Designing a minibinder against a bacterial SRPBCC family protein

The target is a bacterial SRPBCC family protein, or possibly one domain of it: MADTVSESVKINATPEEVMAVIANLEDYPNWGGGFTGVEIVSTHDDGAAKDVAFSIATPMGKDTYEISYIWTGNDGVSWTLNNDEDGKPKSSMMKKLAGSYTLEAEGSGTKVTYELEIDPKIPMMGFMKKKAAATIVDQALNGLKKRVES

The starting minibinder is: LLKELLRTGIKYSDKRAKEVKNPNKKISYEFAKEIFENYLKQADNPKAQRKIYKGIYLIVEAMAGLDDIPVKGLPPEIVKVFEAAEAALNQ

Nothing here is measured in a lab; the structures and the outcomes are all computed predictions.

The first mutant carries L58→F, and computed binding goes down sharply against the template, meaning the best design so far, here the starting one. In the binder's third helix, L58 rests against the target's K121 and I122. With phenylalanine there, no reliable complex is predicted. Both side chains are hydrophobic, so the likely problem is shape: a rigid ring may not fit where leucine does.

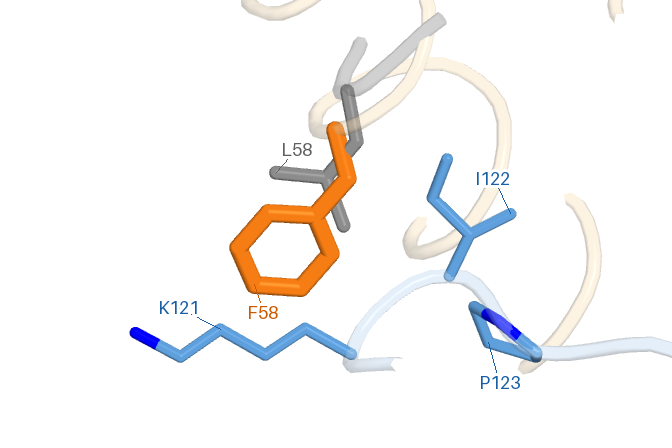
L58→F beside target K121, I122 and P123, with the old side chain in gray, the new one in orange and target residues in blue. Only one of the repeated predictions is pictured each time, with dashes for its possible hydrogen bonds; the description keeps to bonds found in a majority of the models.

E34→W + I35→Q + N38→V + L58→V comes out far behind in the prediction. Along the template's second helix, E34 forms a salt bridge with target K131, I35 touches target I122 and M128, and N38 meets target M125 and M128. The mutant cannot be placed with confidence. Losing a charge pair and putting a polar glutamine against a greasy patch could both hurt, but the four mutations cannot be separated.

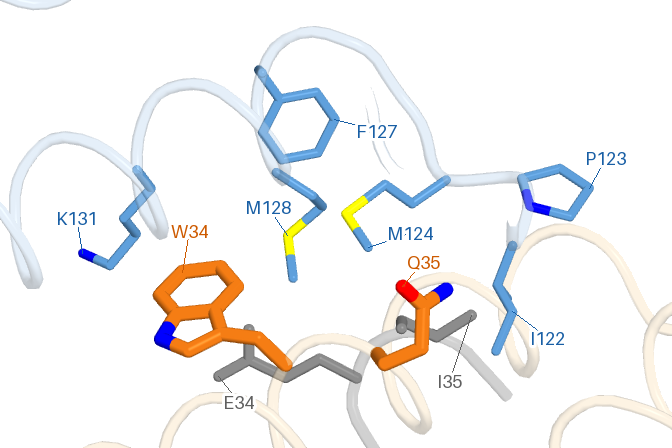
E34→W + I35→Q, with target residues including I122, M128 and K131.

With N24→G + L58→F + A62→S + L66→Y, computed binding drops steeply, and the position on the target is uncertain. Glycine removes the side chain that hydrogen bonds from the second helix to target Q139. Binder A62 and L66, in the third helix, only graze target M60 and G61 in the template. Since L58→F is damaging alone, this says little about its companions.

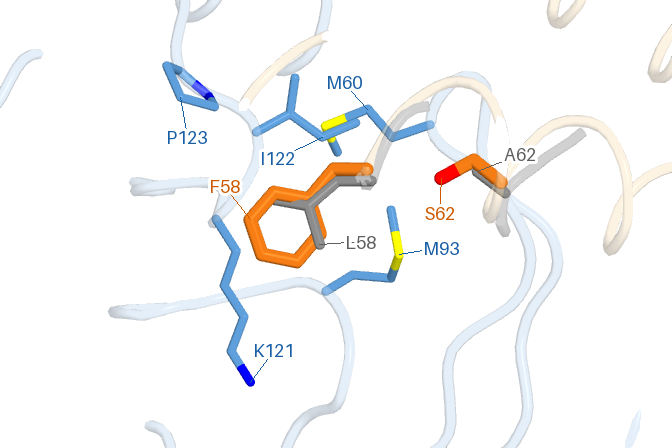
L58→F + A62→S, with target M60, M93, K121, I122 and P123.

The prediction puts E34→W + Y39→W + I59→L + G65→N far behind the template. Before the change, binder Y39 in the second helix hydrogen bonds to the backbone of target P123, while in the third helix I59 leans on target I122 and G65 brushes target K62. There is no dependable model of the new contacts. Still, the tryptophans remove both the charge that pairs with target K131 and the tyrosine hydroxyl, a plausible cost.

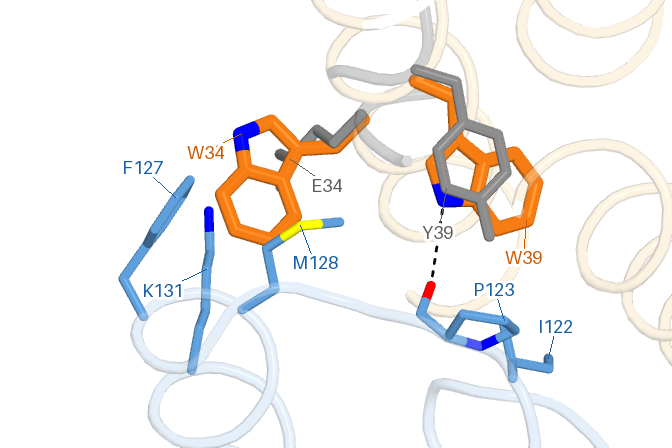
E34→W + Y39→W, with target residues including P123, F127 and K131.

Next is I35→L, and computed binding goes up. Isoleucine at this second-helix position touches target I122 and M128; leucine keeps M128 and trades I122 for M124. Contacts also shift along the helix: binder N24 now meets target A57, I27 meets target P59, and E34 meets target M128, while N38 lets go of target M125. Leucine branches farther from the backbone than isoleucine and is generally more comfortable in a helix, which may help it settle against the flexible methionines. This mutant becomes the template.

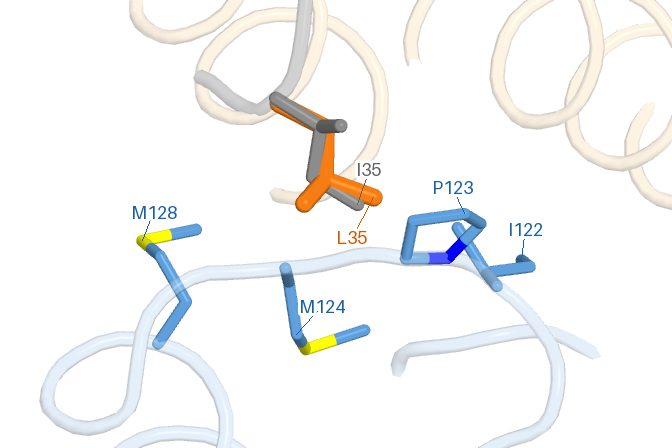
I35→L beside target I122, P123, M124 and M128.

I27→T + S28→A + G65→N + A88→E comes out behind the new template in the prediction. Binder residues 27 and 28, in the second helix, still touch target P59, but alanine cannot keep serine's hydrogen bonding to the backbone of target T58 and P59. Binder N24 also loses target A57 and Q139, and E34 loses target M128. The new N65 hydrogen bonds to the backbone of target K62, and E88 in the fourth helix has no lasting contact. A looser second helix seems to outweigh the added bond.

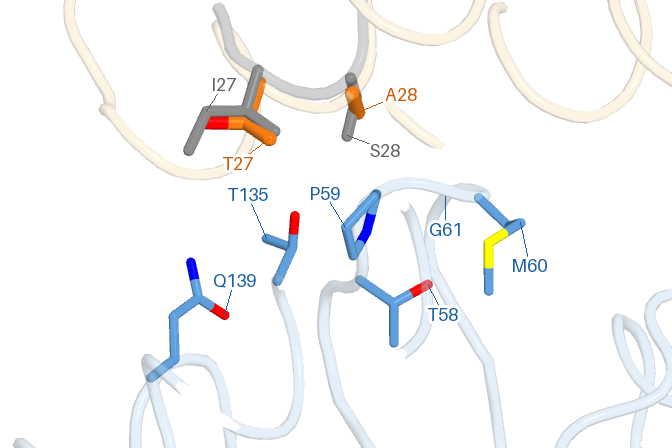
S28→A + I27→T, with target residues including T58, P59 and Q139.

For F31→M + Y39→R + K51→V + A62→V, computed binding goes down a long way. In the template, F31 reaches from the second helix into a cluster of target residues: P59, M60, M124, M128, K131 and A132. Binder K51 and A62, in the third helix, only skim the target. The mutant yields no trustworthy complex. Replacing the F31 ring and Y39 together is the likeliest cause, though neither is isolated here.

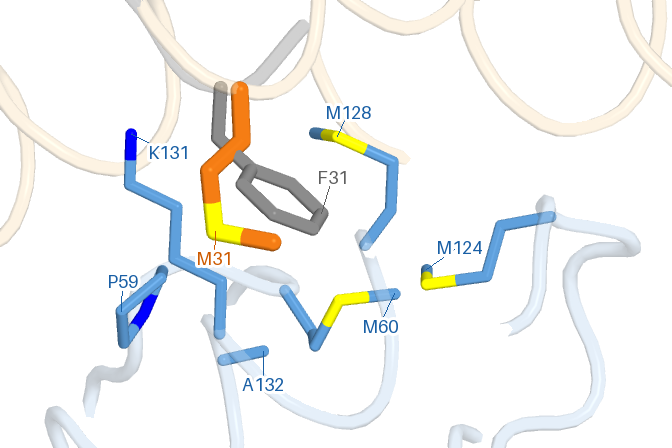
F31→M among target P59, M60, M124, M128, K131 and A132.

F31→Y + E34→R + L58→I + L66→M lands far behind in the prediction, without a convincing bound arrangement. Tyrosine adds a hydroxyl to the largely nonpolar surroundings of binder F31, and arginine puts a positive charge where glutamate pairs with the positive target K131. Either could be costly, as could reshaping binder L58 against target I122. Binder L66 has only a glancing contact with target G61 to lose.

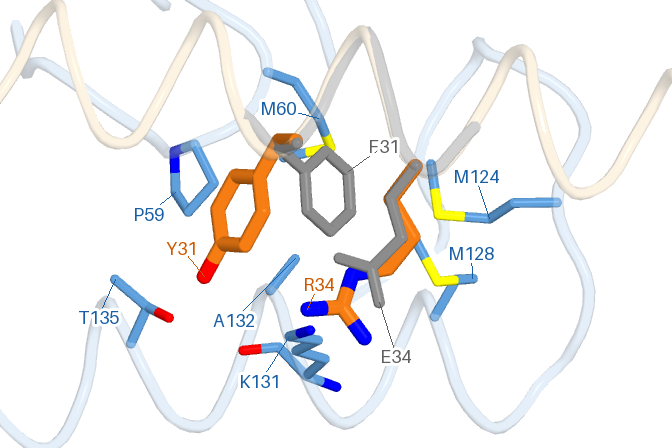
F31→Y + E34→R laid onto the template's pose, with target residues including M60, M128 and K131.

G73→D leaves computed binding about where it was. This binder loop position has no persistent contact with the target as either glycine or aspartate, which probably explains why the added charge is tolerated. The template keeps G73.

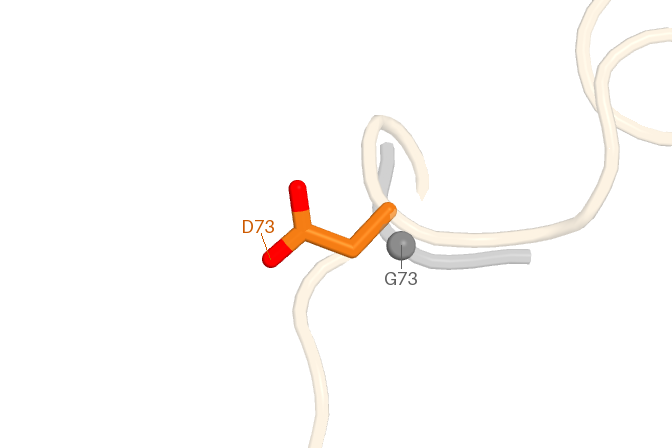
G73→D, with no target residue close enough to be drawn.

With K51→L, the prediction comes out roughly level. Lysine and leucine both just brush target P123 from the third helix, so a greasier side chain apparently finds little extra surface to bury. The mutation is not carried forward.

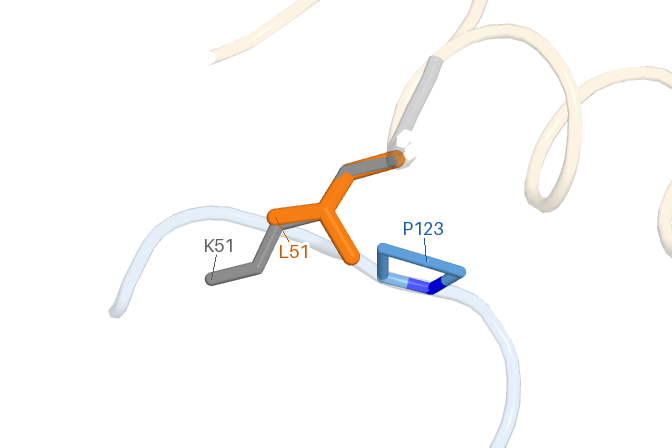
K51→L beside target P123.

Y39→F sends computed binding down sharply. Phenylalanine still lies against target P123, but without the hydroxyl it cannot hydrogen bond to that residue's backbone. Elsewhere, binder N24, I27 and K54 lose their contacts with target A57, P59 and P123 respectively, while S28 gains packing against target P59. Only one oxygen has been removed, which suggests that this hydrogen bond helps position the whole second helix.

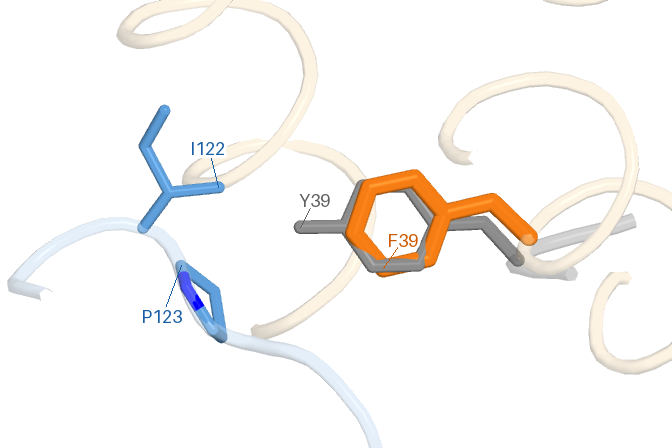
Y39→F beside target I122 and P123.

Tried alone, I27→T falls far behind in the prediction. Threonine touches target P59 just as isoleucine does, and the only contact lost is between binder E34 and target M128. A smaller, more polar side chain may cover the proline less well, but the contacts do not explain so large a drop. The earlier mutant containing I27→T loses less, a sign that these effects need not add up.

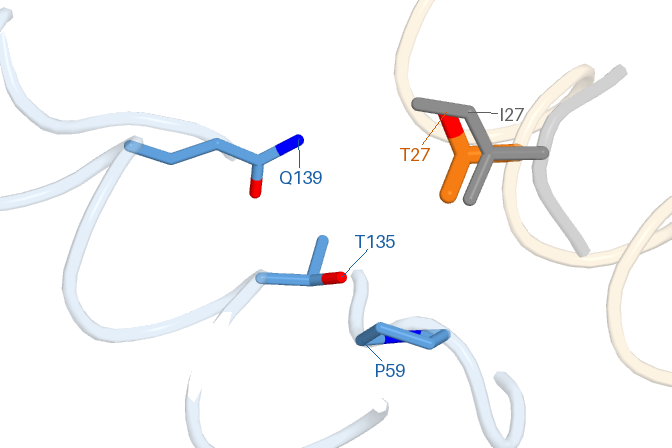
I27→T with target P59, T135 and Q139.

S28→Q + L58→V + I59→V + D68→E takes computed binding far down, leaving no credible model of the complex. The binder's small S28 sits against the backbone of target T58 and P59, where glutamine may be too long. The valines shorten two side chains that rest on target I122, while D68, in a binder loop, only lightly touches target K62 in this template. Crowding in one place and a gap in another is a reasonable guess.

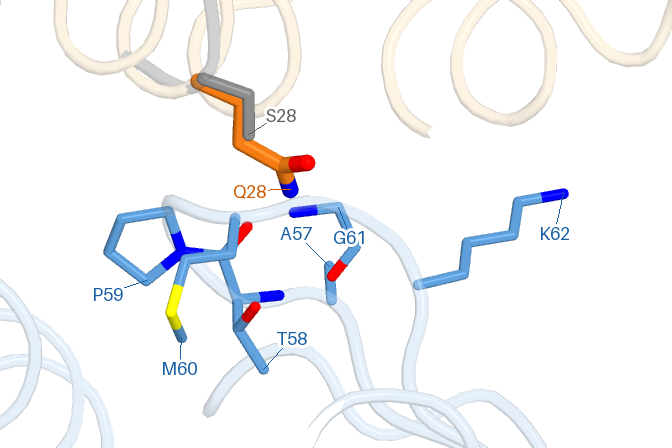
S28→Q laid onto the template's pose, with target A57 through K62.

D14→E + N24→Y + N38→T + D67→E comes out ahead in the prediction. Binder N24 touches target A57 and hydrogen bonds to target Q139. Tyrosine spreads across target G33, G34, A57 and Q139, and hydrogen bonds to the backbone of G34 instead. Glycines leave their backbone exposed, which can suit a flat ring with a polar tip. Binder T38 also sits firmly against target F127 and M128, which asparagine only grazes, perhaps thanks to its methyl group. Positions 14 and 67, in the first and third helices, have no stable target contact before or after. Y24 and T38 are the likelier contributors, but neither is tested alone. All four mutations pass into the template.

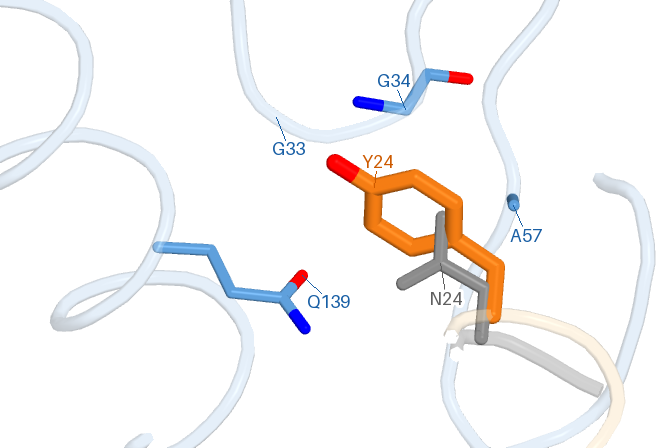
N24→Y with target G33, G34, A57 and Q139.

For Y24→K + E34→D + Y39→M + L58→V, computed binding goes down heavily, and the binder's placement is unresolved. Lysine gives up the ring that covers target G33 and G34, aspartate has less reach toward target K131, and valine offers less to target I122. Methionine lacks the hydroxyl that bonds to target P123, and judging by Y39→F, that loss alone could be enough.

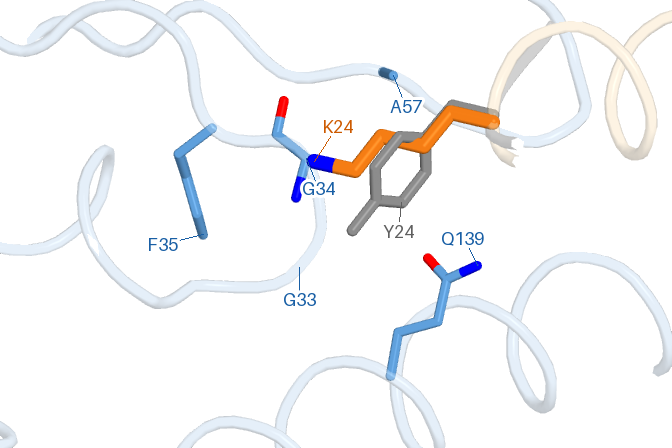
Y24→K laid onto the template's pose, with target G33, G34, F35, A57 and Q139.

F31→I ends up far behind in the prediction. The template's F31 spans target P59 and M60 on one side and M124, M128 and A132 on the other; with isoleucine, no reliable complex emerges. Being hydrophobic is apparently not enough here. Methionine and tyrosine also fare poorly, though alongside other mutations, which fits a need for a broad, wholly nonpolar ring.

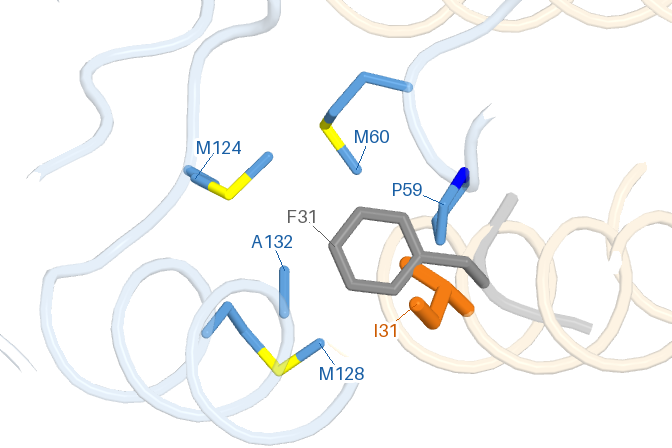
F31→I among target P59, M60, M124, M128 and A132.

The best design overall carries D14→E + N24→Y + I35→L + N38→T + D67→E. It comes out far ahead of the start in the prediction, with a confidently modelled interface. Its sequence is: LLKELLRTGIKYSEKRAKEVKNPYKKISYEFAKELFETYLKQADNPKAQRKIYKGIYLIVEAMAGLEDIPVKGLPPEIVKVFEAAEAALNQ

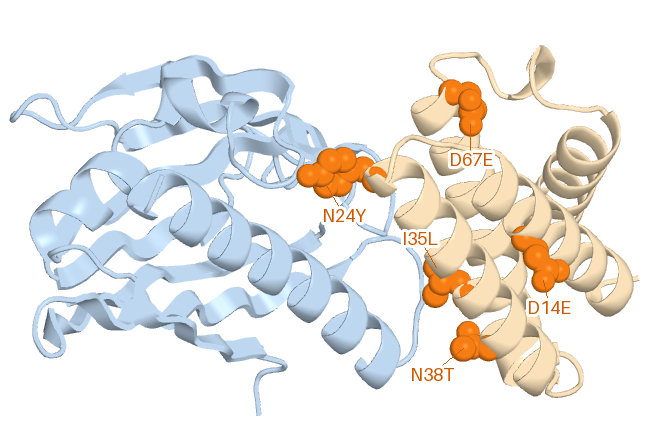
The whole final complex, with the target in pale blue, the binder in pale orange and side chains that differ from the start as orange spheres.

Against this target, the predictions favor a binder whose second helix has a hydrophobic middle with hydrogen bonds on either side. Single mutations give the firmest evidence: phenylalanine at binder position 31 among the target's methionines, leucine at 35 against target M124 and M128, isoleucine at 27 over target P59, and tyrosine at 39 for its bond to the backbone of target P123. From the third helix, leucine at 58 is favored against target I122, where binder I59 also rests.

With less certainty, since these positions only change in groups, the predictions favor tyrosine at 24 over the target's glycines, a small hydrogen-bonding serine at 28, glutamate at 34 opposite target K131, and threonine at 38 beside target F127 and M128. They argue against losing the ring at 31 or the hydroxyl at 39, a polar threonine at 27, and a bulky phenylalanine at 58, and they show no benefit from the peripheral changes at 51 and 73.